Client: A tryptophan sits just ahead of two cysteines in the site on my target, thiol reductase thioredoxin from Burkholderiales.

The target sequence is: MPSLNSDKKSWWMLCLCAEWCNVCRALRPEFESLATDWPHIRFAWVDVEDEEALVGELEIETFPTLLIGDADEVRFLGPVQPRAQVLARLLAGLTSGDGVALDDSLALAALKAVIQSRG

The starting nanobody is: QVQLQESGGGLVQPGSSLRLSCAASGFIFSDDDMAWVRQAPGKGPEWVSSIEPDGSIAWYATSVKGRFSISRDNPSKTLYLQMNSLRPEDSAVYYCARMELTPLGTNKMYRGQGTQVTVSS

Here is the predicted structure of the unmutated complex.
Amino acid sequence: MPSLNSDKKSWWMLCLCAEWCNVCRALRPEFESLATDWPHIRFAWVDVEDEEALVGELEIETFPTLLIGDADEVRFLGPVQPRAQVLARLLAGLTSGDGVALDDSLALAALKAVIQSRG
Amino acid sequence: QVQLQESGGGLVQPGSSLRLSCAASGFIFSDDDMAWVRQAPGKGPEWVSSIEPDGSIAWYATSVKGRFSISRDNPSKTLYLQMNSLRPEDSAVYYCARMELTPLGTNKMYRGQGTQVTVSS
């Protein structure tokens, strides 16, 4: 579970997608609606083809793919079943505090870039 | 091994028509959405059109709607793009794309080597 002290960065949930992805288009309204249930977490929709500069060298082969964490650490990177209930359960599990940060410098760089651009 | 082979490109004048074809193998063609994506030199990829597995519903980018028509022939495992009223801005390499629906329910794109379309005024 992330700490609530004032030194912690806010968590972000990035949904990495592409315009050609039909399942992404169907998910997007649910993703945006889900954000209202998690006011302490920043949600962002990132089209990896339109925003190549933000994504950098991070290669994503399947969509949607979630990238979750803060400016200091990545907590999750991976494809997910594209349903709001699955995203909510993932967030609930991550915020309960049992996971460890991923050692993925490309994912962290992409997350930092998005936070800087949107934050 | 998924293989997608595009053909039908060429050099044409503005206002001309071309029909692109894509021969597919290595997967169950009738299970997946298919798409056309294009890329002009120095530009990022641009989605053009997609079509459902049974061919009943298609989508188009606003830049080509009304001029391009996507279709598929599932028995022959072939995807088509009819391009009418071609403009110089349609010049690009056109890629046939399979949008695999994975067991997780995500999309993964496979694309071919592309076919060059050049519309020269």

Consultant: That is the target's Trp20, which meets the binder's Trp47, Met99 and Met109. Numbering runs sequentially along each chain, not by an antibody scheme. Every structure and binding effect here is computed rather than measured.

Client: What does Asn107→Ile do in the binder's CDR3? The asparagine touches the target's Trp20, Cys21 and Val23 and hydrogen-bonds to the Asn22 and Val23 backbone, while its own backbone bonds to target Thr62 and Phe63.

Consultant: It is predicted to destabilize the complex greatly, and no reliable pose emerges. Isoleucine probably fails because its side chain cannot hydrogen-bond.

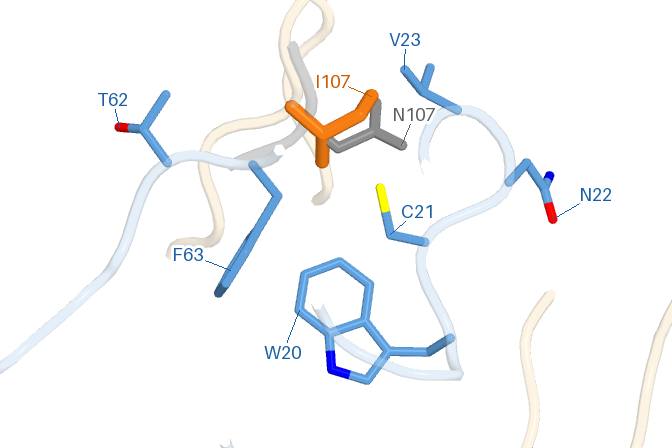
Asn107→Ile near target Trp20, Asn22 and Phe63, with the old side chain gray, the new one orange and target residues blue. These views use one predicted model apiece and draw its polar contacts as dashes; the text follows the consensus of the predictions, so the two can differ.

Client: And Gly105→Val with Asn107→Thr? The glycine only grazes target Val23 and Pro82.

Consultant: Predicted binding is sharply reduced, with no dependable placement. Crowding at 105 or losing the amide at 107 could be responsible.

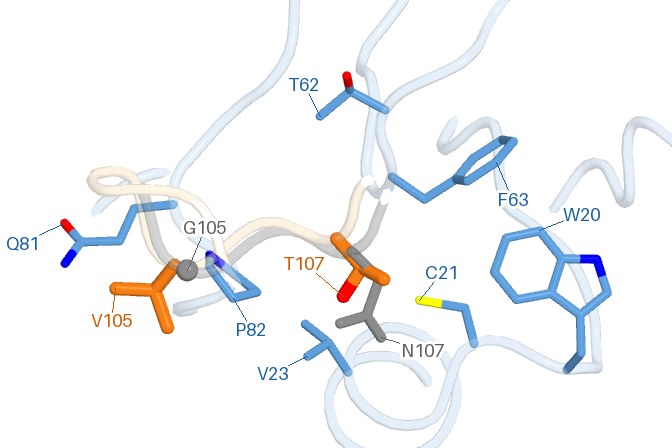
Gly105→Val and Asn107→Thr near target Val23, Phe63 and Pro82.

Client: What about Met99→Leu, where CDR3 rests on target Trp20?

Consultant: This mutant is a better predicted binder and becomes the running best. Leucine keeps that contact, perhaps fitting the ring with less flexibility. Binder Trp59 gains contact with target Asn22, while Asn107 loses its bond to target Val23.

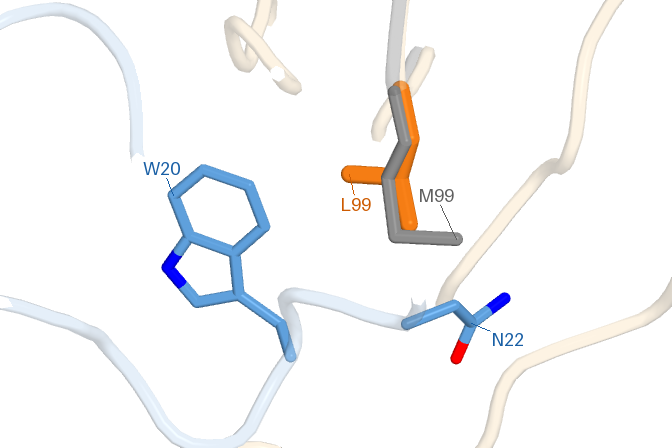
Met99→Leu beside target Trp20 and Asn22.

Client: Suppose we add Asp33→Asn and Leu99→Ala? Asp33, in CDR1, hydrogen-bonds to target Asn22.

Consultant: The pair is predicted to be damaging. Both positions keep their partners, but CDR3 loses hydrogen bonds to target Thr62 and its salt bridge to target Glu61, despite a new backbone bond there. Alanine may support the loop less well, though either replacement could contribute.

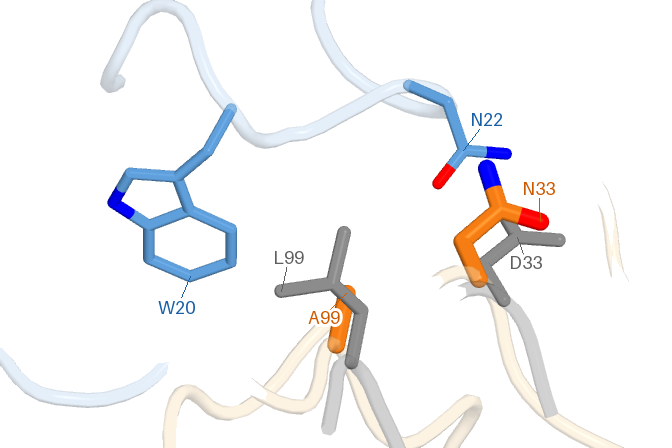
Asp33→Asn and Leu99→Ala with target Trp20 and Asn22.

Client: How about Gly105→Ile, beside target Val23 and Pro82, with Asn107→Ser, at the bond to target Asn22?

Consultant: That is a far poorer predicted binder, without a trustworthy pose. Again, added bulk and a missing amide are inseparable suspects.

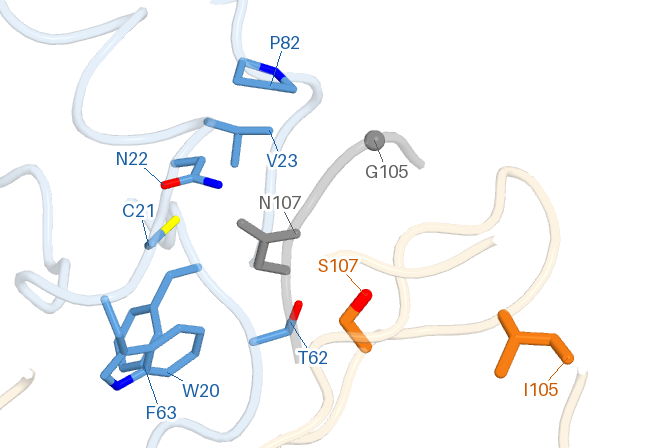
Gly105→Ile and Asn107→Ser laid onto the earlier design's pose, near target Asn22, Val23 and Pro82.

Client: And Thr106→Leu? This CDR3 threonine hydrogen-bonds to the target's Thr62 and lies against its Phe63 and Pro64.

Consultant: Predicted binding is greatly reduced, and no convincing arrangement appears. Leucine is larger and lacks the hydroxyl, and both may matter.

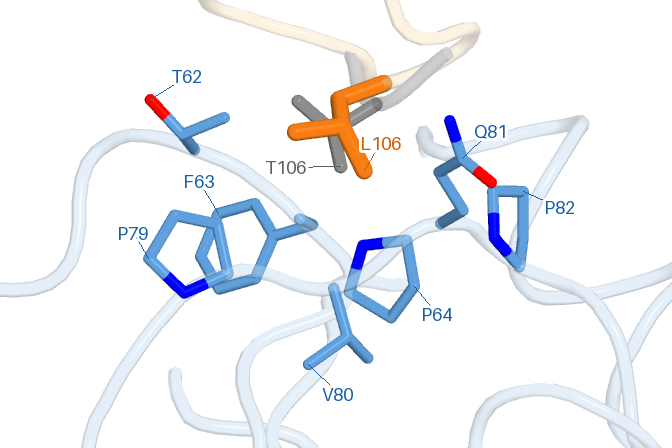
Thr106→Leu among target Thr62, Phe63 and Pro64.

Client: What of Asn107→Gln, lengthening the side chain that touches target Trp20, Cys21 and Val23?

Consultant: It is predicted to stabilize the complex and joins Leu99 in the running best. Glutamine gives up Trp20 and Cys21 but keeps the Val23 contact and the bonds to target Asn22, Thr62 and Phe63. Its amide may reach more comfortably, though the contacts alone don't explain the gain.

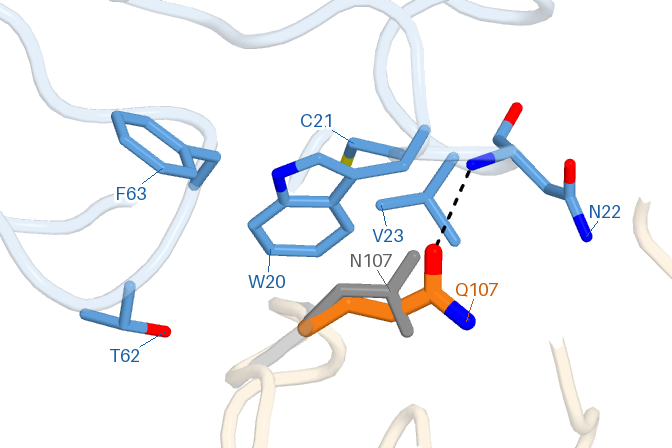
Asn107→Gln with target Asn22, Val23 and Phe63.

Client: What happens with Leu104→Val plus Thr106→Val? In CDR3, Leu104 covers target Pro79, Val80 and Gln81, and Thr106 bonds to target Thr62.

Consultant: Predicted binding is reduced. Val104 no longer reaches Pro79, and Val106 touches it but cannot bond to Thr62. Binder Asp33 and Gln107 also lose hydrogen bonds. Shorter reach and lost polarity may both count.

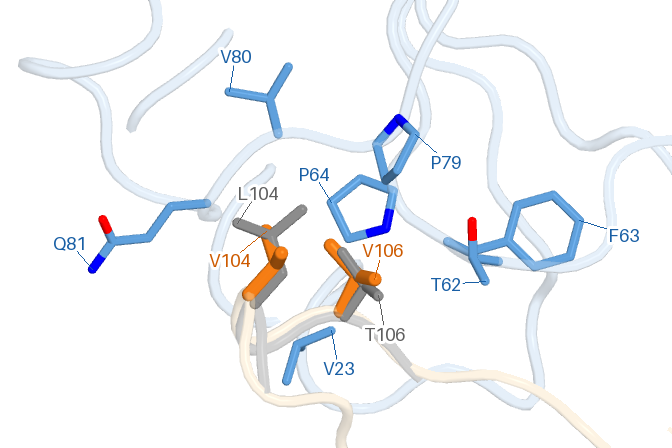
Leu104→Val and Thr106→Val near target Thr62, Pro79 and Val80.

Client: And Thr106→Met, at that same contact with target Thr62, Phe63 and Pro64?

Consultant: It is a poorer predicted binder. Methionine lies against target Thr62, Pro79 and Val80 without the hydrogen bond, and binder Leu104 loses Pro79. The longer chain seems to compete with its neighbor.

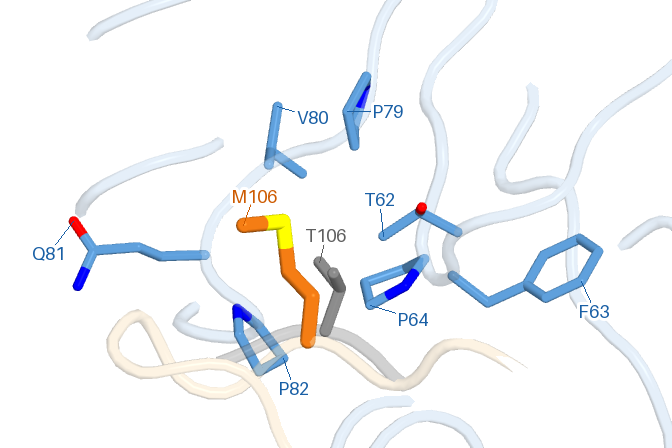
Thr106→Met beside target Thr62, Pro79 and Val80.

Client: What if Leu104→Val comes with Gln107→Asn, changing the residues on target Pro79 and Asn22?

Consultant: Together they are predicted to be very damaging. Asparagine regains target Trp20 and Cys21, while valine loses Pro79. Undoing the glutamine probably adds to the cost of thinner hydrophobic contact.

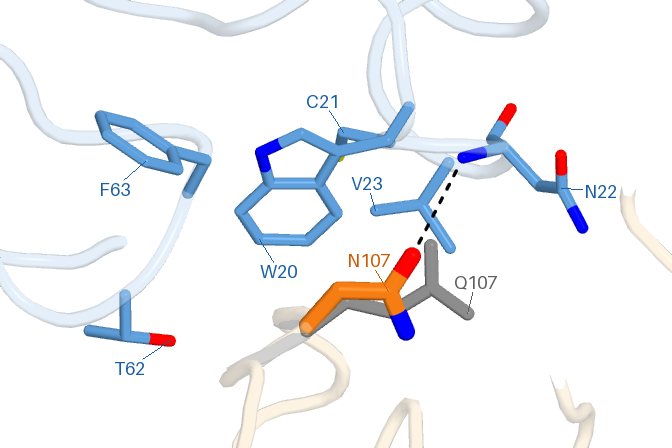
Gln107→Asn near target Trp20, Cys21 and Asn22.

Client: How does Gln107→Tyr fare? The glutamine holds the target's Asn22 backbone and touches its Val23.

Consultant: It is predicted to destabilize the complex severely. The ring meets target Trp20, Cys21 and Val23, but the loop's bonds to target Asn22 and Thr62 disappear. Extra surface apparently cannot replace them.

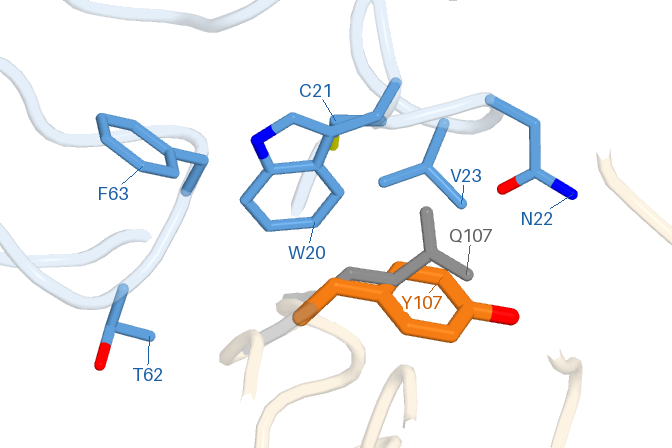
Gln107→Tyr with target Trp20, Cys21 and Val23.

Client: And Gln107→Thr, from the same starting contacts?

Consultant: This mutant is a much poorer predicted binder. Threonine touches target Trp20 and keeps the backbone bonds to target Thr62 and Phe63, but seems too short to bond to Asn22.

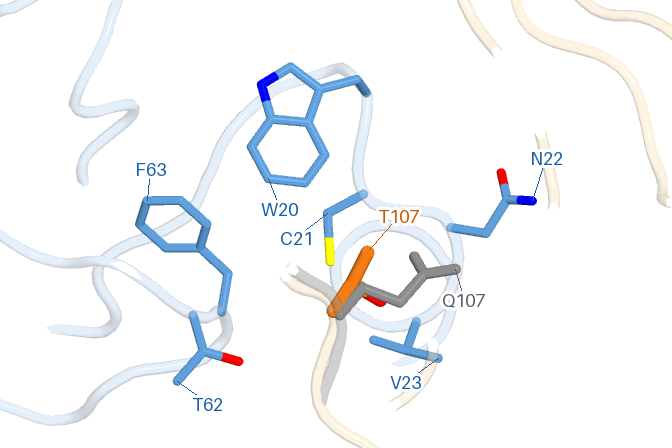
Gln107→Thr with target Trp20, Thr62 and Phe63.

Client: What about Pro53→Lys with Ala58→Thr? Neither CDR2 residue has a lasting contact with the target.

Consultant: Predicted binding is improved, so both enter the running best. Neither new residue settles against the target, but binder Trp59 gains target Arg25, and Gln107 bonds to the target's Val23 backbone. The effect is presumably indirect, and neither replacement can be credited alone.

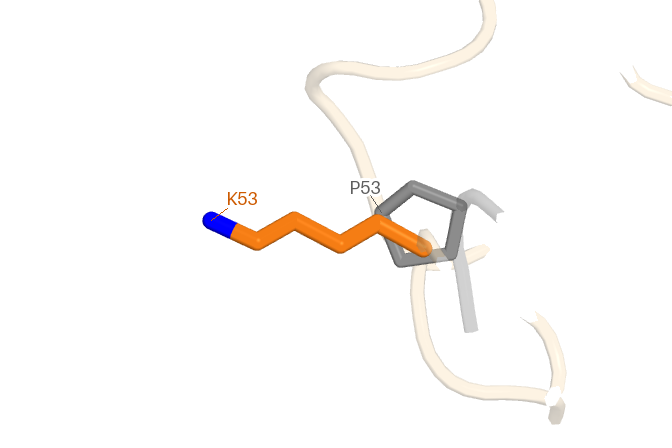
Pro53→Lys, with no target residue near enough to draw.

Client: And Leu99→Asp, against target Trp20?

Consultant: It is predicted to be highly damaging. Aspartate still meets the ring, but binder Thr106 and Gln107 lose their bonds to target Thr62. Burying a charge against tryptophan is probably costly.

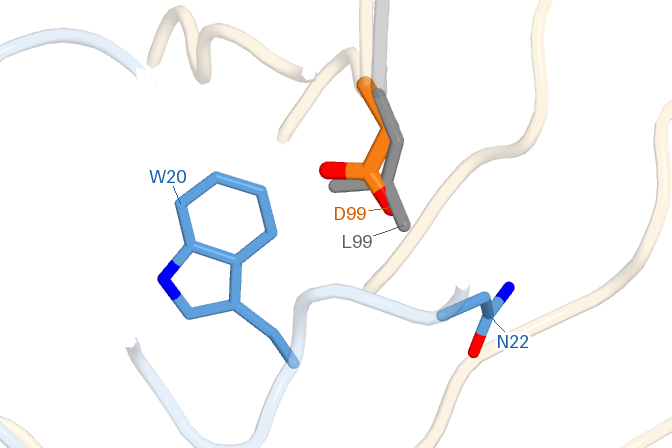
Leu99→Asp beside target Trp20 and Asn22.

Client: What does Leu101→Asp do? That CDR3 leucine only brushes target Val23.

Consultant: Predicted binding is reduced. Aspartate makes no persistent contact, and Gln107 loses its bond to target Val23, suggesting that leucine helps position the loop.

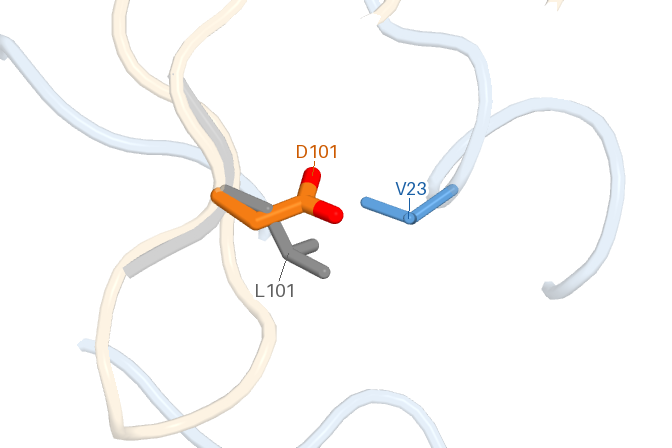
Leu101→Asp near target Val23.

Client: And Lys108→Arg, where CDR3 forms the salt bridge to target Glu61?

Consultant: Predicted binding is essentially unchanged, so lysine stays. Arginine only skims target Trp20, Glu61 and Thr62, which suggests the bridge is dispensable.

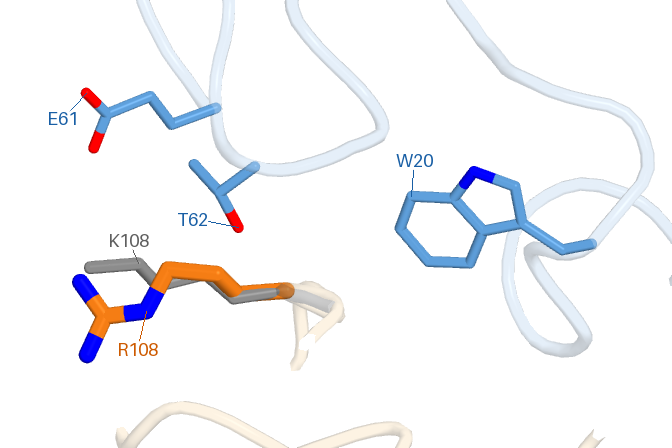
Lys108→Arg with target Trp20, Glu61 and Thr62.

Client: How about Thr106→Ile, where the hydroxyl bonds to target Thr62?

Consultant: It is predicted to destabilize the complex strongly. Isoleucine keeps threonine's neighbors and adds target Pro79, but the loop's bonds to Thr62 vanish, and binder Leu104 loses target Pro79 and Val80. Lost polarity and crowding are the likely causes.

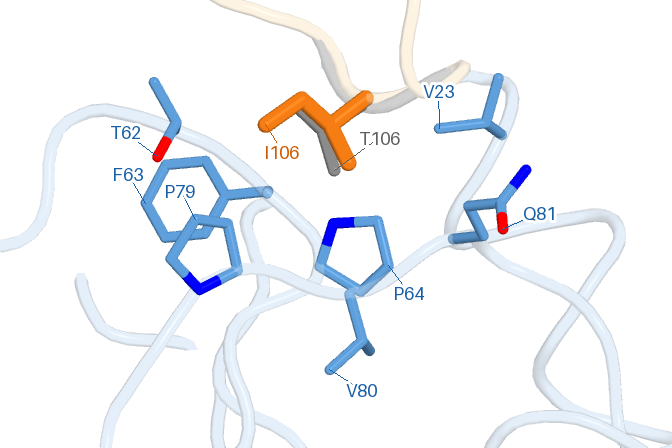
Thr106→Ile among target Thr62, Phe63, Pro64 and Pro79.

Client: What of Ser50→Ala in CDR2? The serine lightly touches target Trp20 and Asn22.

Consultant: It is predicted to be tolerated, without real gain, and is not kept. Alanine still grazes Trp20. Target Asn22 trades binder Asp33 for Glu52, and binder Trp59 gains target Glu19 and Trp20, so gains and losses may cancel.

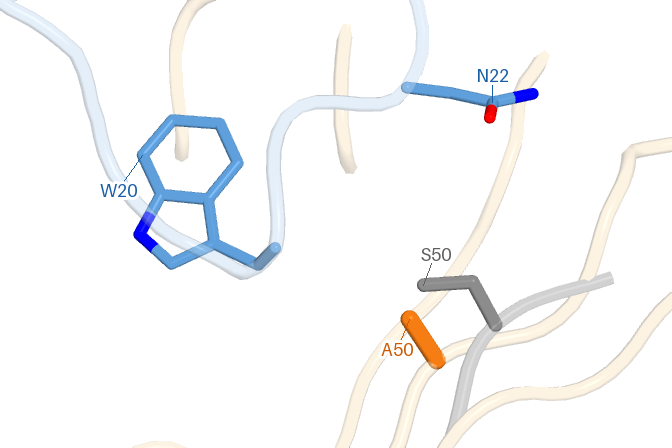
Ser50→Ala near target Trp20 and Asn22.

Client: And Ser56→Asp, at a CDR2 position with no stable target contact?

Consultant: Predicted binding is about the same, and serine stays. Aspartate finds no partner either, which probably explains it.

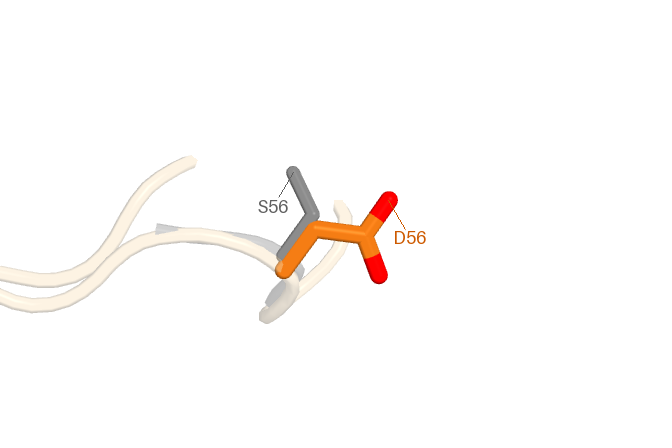
Ser56→Asp, with no target residue close enough to show.

Client: Which design comes out best overall?

Consultant: The one carrying Pro53→Lys, Ala58→Thr, Met99→Leu and Asn107→Gln. It is a far better predicted binder than the start, with a confidently modelled interface.

Its sequence is: QVQLQESGGGLVQPGSSLRLSCAASGFIFSDDDMAWVRQAPGKGPEWVSSIEKDGSITWYATSVKGRFSISRDNPSKTLYLQMNSLRPEDSAVYYCARLELTPLGTQKMYRGQGTQVTVSS

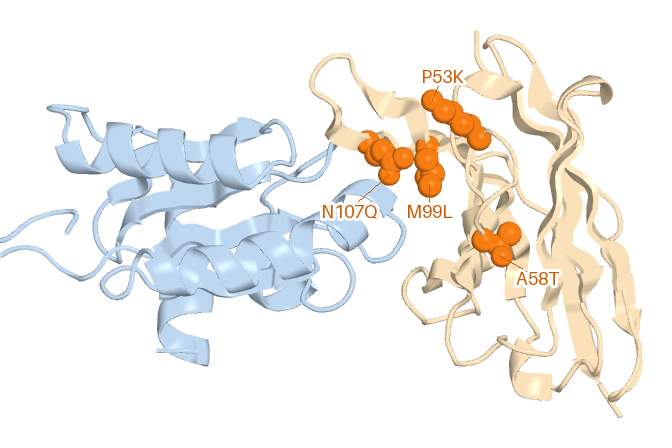
The final complex, with the target pale blue, the binder pale orange and side chains that differ from the start as orange spheres.

Client: So what does this target want from a binder?

Consultant: The predictions favor a CDR3 with a precise polar center. Position 107 wants an amide, preferably glutamine, for the target's Asn22 and Val23 backbone, while its main chain bonds to target Thr62 and Phe63. Position 106 wants threonine's small hydroxyl-bearing side chain for Thr62.

Around that center they favor hydrophobic support: leucine at 99 on target Trp20, alongside binder Trp47 and Met109, leucine at 101, and probably leucine at 104 across target Pro79 to Gln81. Binder Lys53 and Thr58 are favored as a pair, and positions 50, 56 and 108 show some latitude. Gly105 is safest kept, though it is never changed alone. Avoid aspartate at 99 or 101, hydrophobic replacements at 106, and side chains without an amide at 107.